The binder covered a largely hydrophobic surface on a flavoprotein from Opitutae, formed by two helical stretches and neighbouring loops, with a few charged side chains among them.

Target sequence: MKILIVASSLNQESKSRQLADELELALKDKDDLEIDLLDLKEADLPLCDGGAAYEDERVIAAKEKVEAADGIVFASPIYVYNVNAAMKNFVELTGHSMKGKVAGFLCSAGGRMSYMSVMSLANSLMLDFRMFVLPRFVYVAAEDWEGSALKDEIKGRIGEFATSFQDFVGRMLD

Starting minibinder sequence: SDEPLSVESWIDLMERLRRRARELRSEEFTERLQRLNVLFFEFQAYKDLGSEAALALAEEYKEAYREAEEALERHR

The two are predicted to dock like this:
Amino acid sequence: MKILIVASSLNQESKSRQLADELELALKDKDDLEIDLLDLKEADLPLCDGGAAYEDERVIAAKEKVEAADGIVFASPIYVYNVNAAMKNFVELTGHSMKGKVAGFLCSAGGRMSYMSVMSLANSLMLDFRMFVLPRFVYVAAEDWEGSALKDEIKGRIGEFATSFQDFVGRMLD
Amino acid sequence: SDEPLSVESWIDLMERLRRRARELRSEEFTERLQRLNVLFFEFQAYKDLGSEAALALAEEYKEAYREAEEALERHR
Repeated sequence: MKILIVASSLNQESKSRQLADELELALKDKDDLEIDLLDLKEADLPLCDGGAAYEDERVIAAKEKVEAADGIVFASPIYVYNVNAAMKNFVELTGHSMKGKVAGFLCSAGGRMSYMSVMSLANSLMLDFRMFVLPRFVYVAAEDWEGSALKDEIKGRIGEFATSFQDFVGRMLD
Repeated sequence: SDEPLSVESWIDLMERLRRRARELRSEEFTERLQRLNVLFFEFQAYKDLGSEAALALAEEYKEAYREAEEALERHR
């Protein structure tokens, strides 16, 4: 079983990347699990143009990671009541490689009022790519941090997410 | 006595429907999978708001769940 974690923030001090790192830590203790991480800041993907961008070496490399994965976790900051533009662009470039796979979300936001903001991308994944999206997602607001560190209760929620996500991926592999 | 609104019950139903959709090459079961995923995700997202919309989603989801279970039984 292989899980790909996609961290979409382009910010050096990314809170959503910390959620991805905490998930990776929680998953390391699980048997028969390979974990890969794709940081979109480092991948430096071109914008999707509906044409030549699909043949870019960076896009091909990202698609190979998506194709190899059984489950994909989208770790994104919430900007303007949605995932960030880099995440949407990644899905535009690689979404055909996601078909029938399992998806989950880890989100960081300024406040709790944007709790529903994943619905747009989640609906696209379910309807365009027939992905199976784990309905429990982790949404972390500014108050869930102590300075630059996650509160222990949020680490606990990420651990519970890791268990549910791995179980769901395993059950959907048949 | 398991309620359809648990994530565990939903995962179990999704697994059963996917197996049958693949075995029968059935568009019906494929469509039921998509509908159940969308409805349950929307319910989970709205449930903590305590609104009439959340109650309506819960009822719509429970109906879709029951119909999917009945469809599985008809094709045993």

The 76-residue binder laid its first helix against the target's Phe168, Arg171 and Met172, and its second across Met116, Met119 and Met126. Both helices met the loop carrying Phe132 and Pro135. Throughout, residues numbered 100 or higher belong to the target, and the rest to the binder. Every structure and every verdict on binding came from computation, not measurement.

## Candidate 1: position 11

Changing Ile11 to Arg made the design rank worse than the start. Isoleucine, on the first helix, had rested against the target's Phe168 and Arg171; with arginine, the binder could not be placed reliably. A positive charge probably suited neither the aromatic ring nor the nearby arginine.

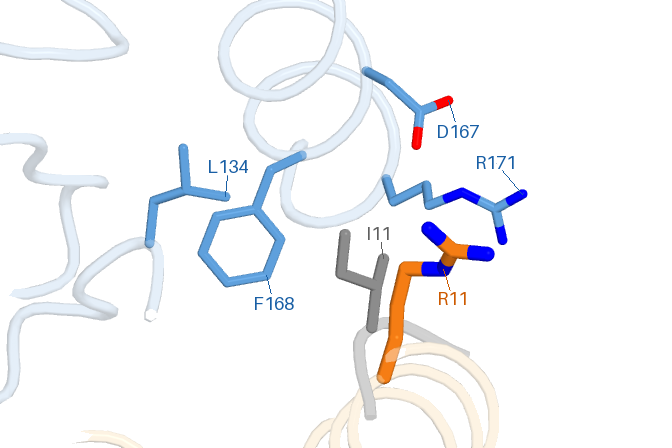
Ile11 to Arg beside Leu134, Asp167, Phe168 and Arg171, with the old side chain gray, the new one orange and target residues blue. In every panel, a dashed line is a polar contact in that particular model; a bond that most other predictions lack is treated as absent in the text.

## Candidate 2: position 40

Phe40 to Trp, on the second helix, also ranked worse. Phenylalanine had lain against the target's Pro135. The larger indole may not have fitted there, though the modelled complex was too uncertain to tell.

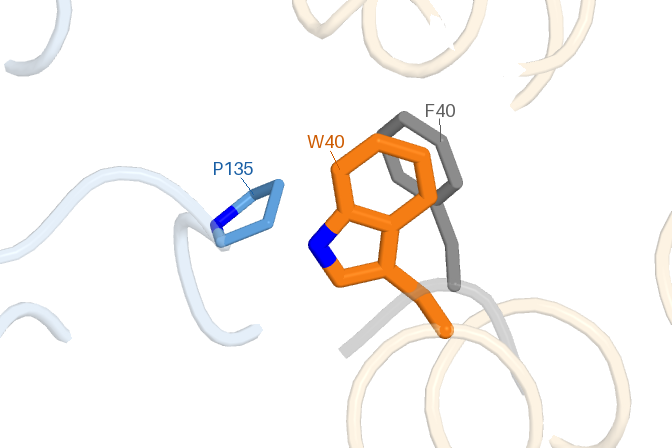
Phe40 to Trp beside the target's Pro135.

## Candidate 3: position 14

With Met14 to Asp, the ranking was worse. Methionine had reached from the first helix to the target's Phe132, and no dependable arrangement emerged for aspartate. Burying a carboxylate against a hydrophobic surface was the likely cost.

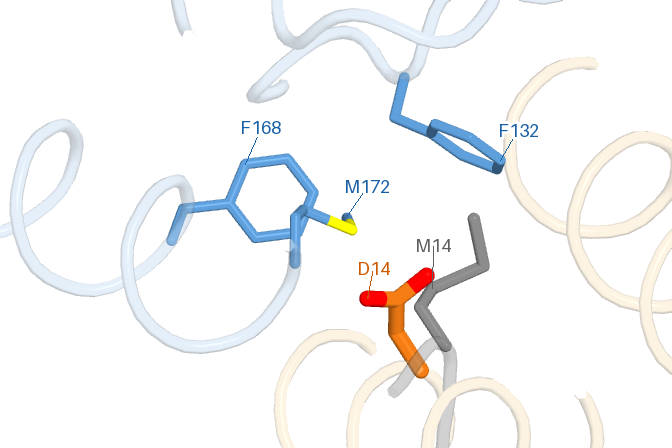
Met14 to Asp near the target's Phe132, Phe168 and Met172.

## Candidate 4: position 15

Glu15 to Gln ranked better and became the best design so far. Glutamate had formed a salt bridge with the target's Arg171, whereas glutamine hydrogen-bonded to both its side chain and its backbone. The binder's Arg19 also paired with Asp174, and Thr30 met Arg130. An amide can donate hydrogen bonds as well as accept them, and removing a negative charge near Asp174 may have helped too.

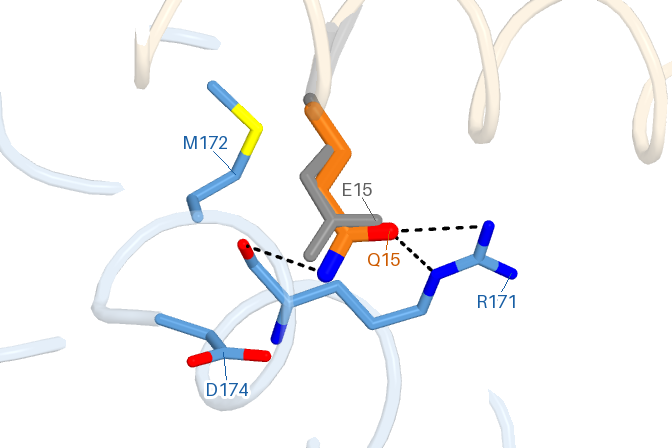
Glu15 to Gln with the target's Arg171, Met172 and Asp174.

## Candidate 5: positions 34 and 45

Together, Gln34 to Ile and Ala45 to Val ranked better, and both second-helix edits were kept. Gln34 had only grazed the target's Met126 and Arg130, while isoleucine settled against Arg130. Valine retained alanine's contacts with Met116 and Met119, reached Phe137 and made a backbone hydrogen bond to Tyr115. The binder's Leu49 also met Met116. Fuller nonpolar packing plausibly helped, but neither edit could be credited alone.

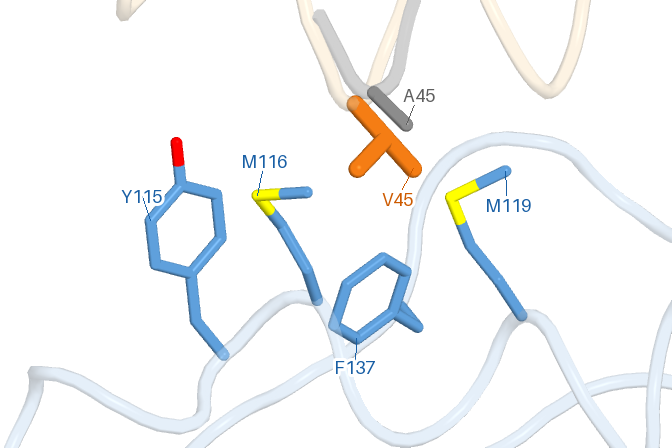
Ala45 to Val among the target's Tyr115, Met116, Met119 and Phe137.

## Candidate 6: position 11

Ile11 to Leu ranked better still and was carried forward. Leucine touched the same target residues, Phe168 and Arg171. Elsewhere, Val7 left Arg136, Met14 left Phe132, and Gln15 lost its bond to the Arg171 backbone. These contacts did not explain the gain.

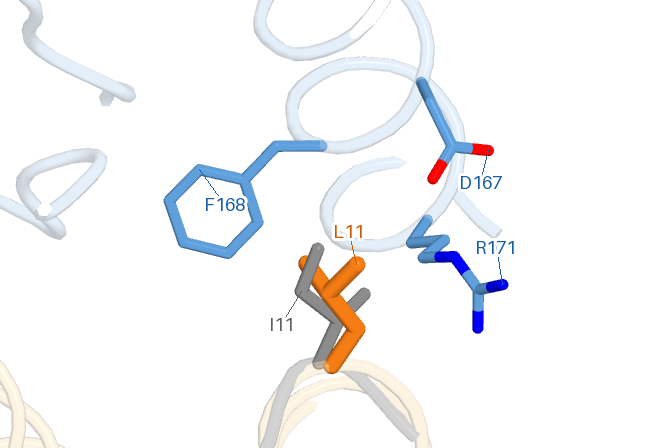
Ile11 to Leu beside the target's Asp167, Phe168 and Arg171.

## Candidate 7: positions 15 and 46

Pairing Gln15 to Leu with Tyr46 to Phe gave a worse ranking than the best design so far. Leucine lay against the target's Arg171 and Met172 but could not replace glutamine's hydrogen bonds to Arg171 and Asp174. The ring at position 46 moved from Met116 to Met119. Among other shifts, Met14 regained Phe132 and Arg19 lost its salt bridge to Asp174. The lost polar contacts may have mattered most, though the edits were not tested separately.

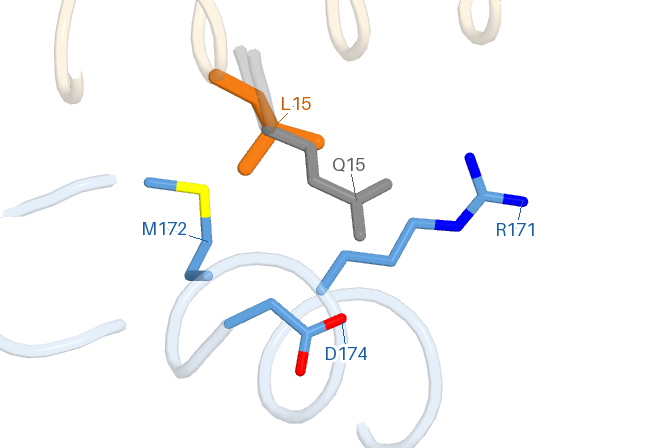
Gln15 to Leu near the target's Arg171, Met172 and Asp174.

## Candidate 8: position 11

Leu11 to Asp ranked far worse. Leucine's packing against the target's Phe168 and Arg171 gave way to a complex with no trustworthy geometry. Since both charges had now fared poorly here, the site appeared to need a hydrophobic side chain.

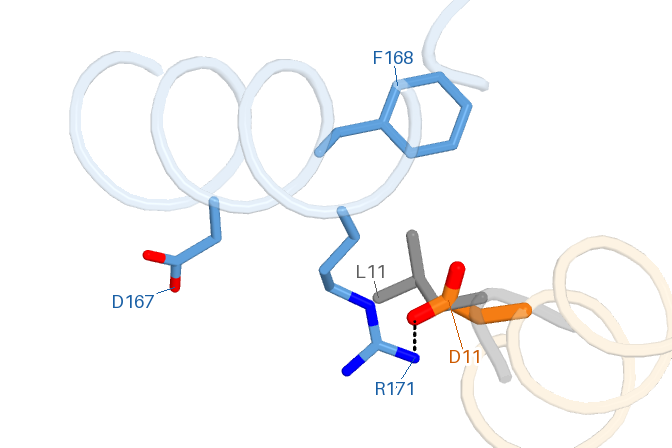
Leu11 to Asp with the target's Asp167, Phe168 and Arg171.

## Candidate 9: positions 14 and 15

The combination of Met14 to Phe and Gln15 to Glu came out far worse. Methionine had touched the target's Met172, and phenylalanine added Phe132 and Phe168. Glutamate recovered the Arg171 salt bridge but sat close to the negative Asp174, which lost its pairing with Arg19. Arg18 let go of Gly100 and Phe132 and bonded to the Met172 backbone. Charge repulsion, crowding by the new ring, or both could have outweighed the added contacts.

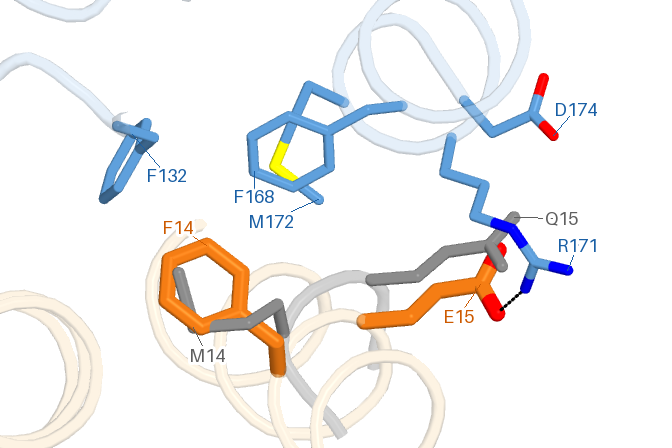
Met14 to Phe and Gln15 to Glu among the target's Phe132, Phe168, Arg171, Met172 and Asp174.

## Candidate 10: position 37

After Asn37 to Leu, the design ranked far worse. Asparagine, on the second helix, had nestled against the target's Met126 and Phe132 while hydrogen-bonding to the Val133 backbone. Leucine yielded no convincing placement. Although similar in size, it presumably left that backbone group without a partner.

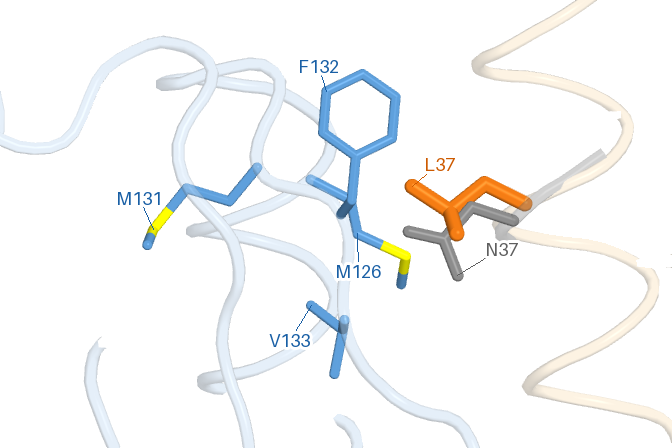
Asn37 to Leu beside the target's Met126, Met131, Phe132 and Val133.

## Candidate 11: position 18

Arg18 to Leu likewise ranked far worse. Arginine had stretched along the target's Phe132 and Met172 to hydrogen-bond with the Gly100 backbone; leucine kept only Met172. Its first-helix neighbours Gln15, Arg19 and Arg22 lost polar contacts too, suggesting that arginine's reach steadied this whole region.

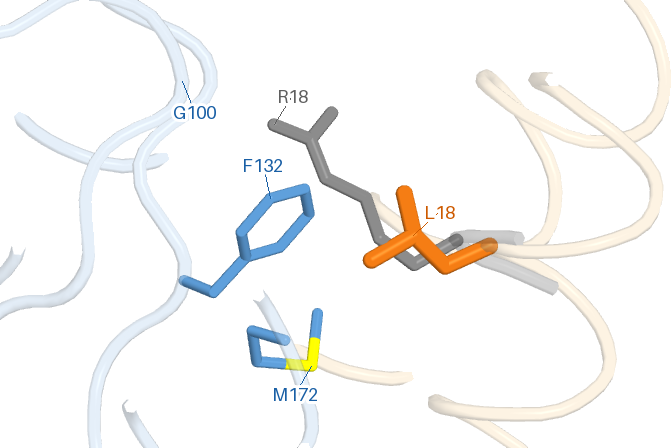
Arg18 to Leu near the target's Gly100, Phe132 and Met172.

## Candidate 12: position 22

Changing Arg22 to His produced a worse ranking. Arginine had hydrogen-bonded to the target's backbone at Met172 and Asp174, whereas histidine, probably too short, found no lasting partner. New contacts from Met14 to Phe132 and from Arg18 to the Met172 backbone apparently did not compensate.

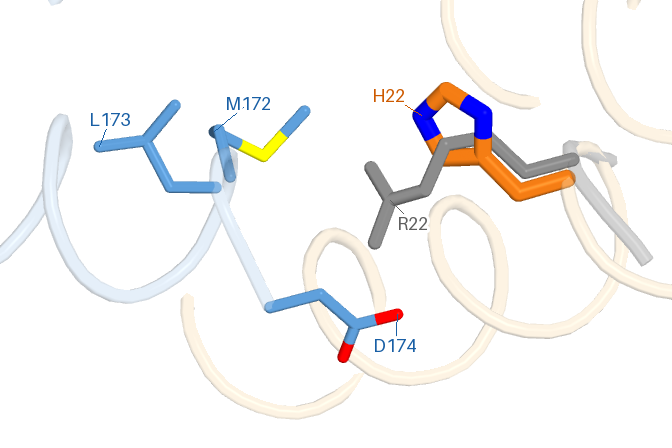
Arg22 to His with the target's Met172, Leu173 and Asp174.

## Candidate 13: position 46

Tyr46 to Ala ranked better, making it the best design so far. Tyrosine had leaned on the target's Met116, while alanine made no persistent contact. However, the binder's Asp48 now touched and hydrogen-bonded to Tyr115, and Ile34 reached Phe132, although Glu27 lost a salt bridge to Arg130. Removing the bulky ring may have let the second helix seat more favorably.

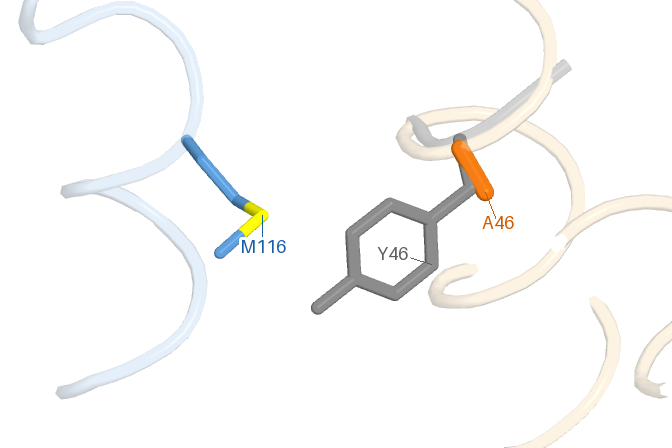
Tyr46 to Ala beside the target's Met116.

## Candidate 14: position 41

Phe41 to Ser ranked worse. From the second helix, the ring had spanned the target's Met119, Ala122, Val133, Pro135 and Phe137; serine reached only Met119. Val45 picked up Phe137 and Glu27 regained Arg130, but the small polar side chain probably left this hydrophobic patch underfilled.

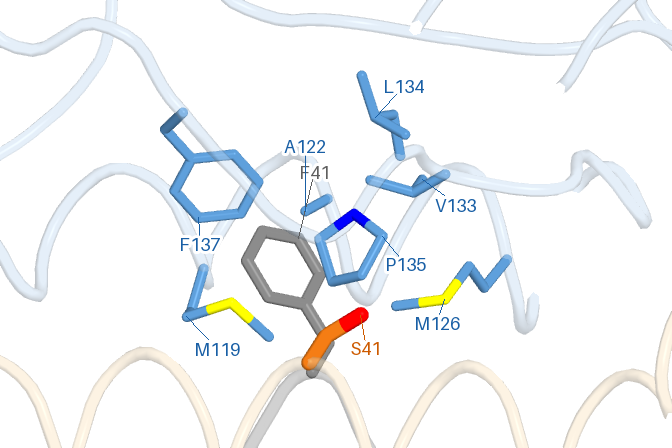
Phe41 to Ser among the target's Met119, Ala122, Met126, Val133, Leu134, Pro135 and Phe137.

## Candidate 15: positions 18 and 41

Combining Arg18 to His with Phe41 to Ser ranked far worse than the best design so far. Histidine stayed against the target's Phe132 and Met172 but bonded to the backbone of Met172 instead of Gly100. Serine retained only Met119 and Phe137, and Ile34 left Phe132. Because the serine edit alone had cost less, histidine appeared to add a penalty, perhaps by falling short of Gly100.

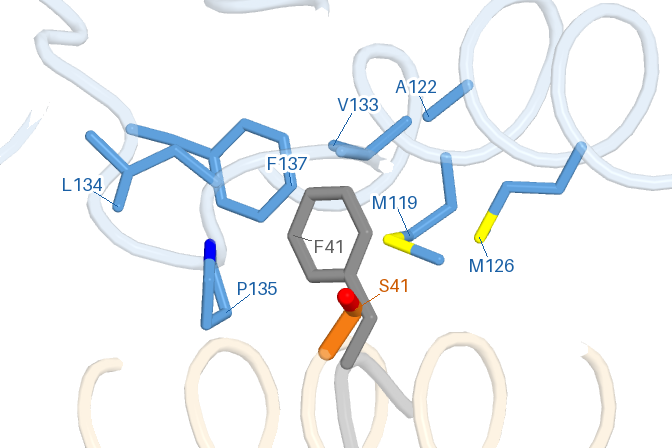
Phe41 to Ser with the target's Met119, Ala122, Met126, Val133, Leu134, Pro135 and Phe137.

## The resulting design

Candidate 13 was the best overall, carrying Ile11 to Leu, Glu15 to Gln, Gln34 to Ile, Ala45 to Val and Tyr46 to Ala. It ranked far better than the start, and its interface was predicted with confidence.

Final sequence: SDEPLSVESWLDLMQRLRRRARELRSEEFTERLIRLNVLFFEFQVAKDLGSEAALALAEEYKEAYREAEEALERHR

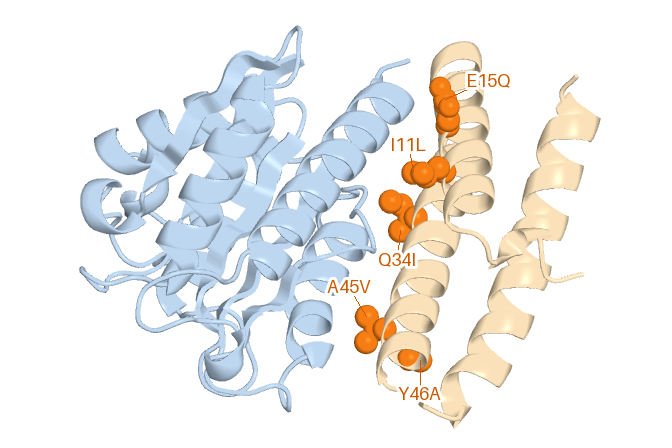
The whole final complex, with the target pale blue, the binder pale orange and side chains that differ from the start as orange spheres.

## What this target wants

The predictions favored a hydrophobic centre of well-fitted side chains: leucine at binder position 11 against the target's Phe168, methionine at 14 near Met172, phenylalanine at 40 on Pro135, and phenylalanine at 41 between Met119 and the loop. They also preferred Ile34 and Val45 as a pair, and a small alanine over tyrosine at 46.

The favored polar residues often reached the target's backbone: Asn37 to Val133, Arg18 to Gly100, and Arg22 to Met172 and Asp174. At 15, neutral glutamine suited the oppositely charged Arg171 and Asp174, with Arg19 pairing with the latter.

The predictions argued against charge at 11, aspartate at 14, tryptophan at 40, serine at 41, leucine in place of the amide at 37, and shorter replacements for the arginines at 18 and 22.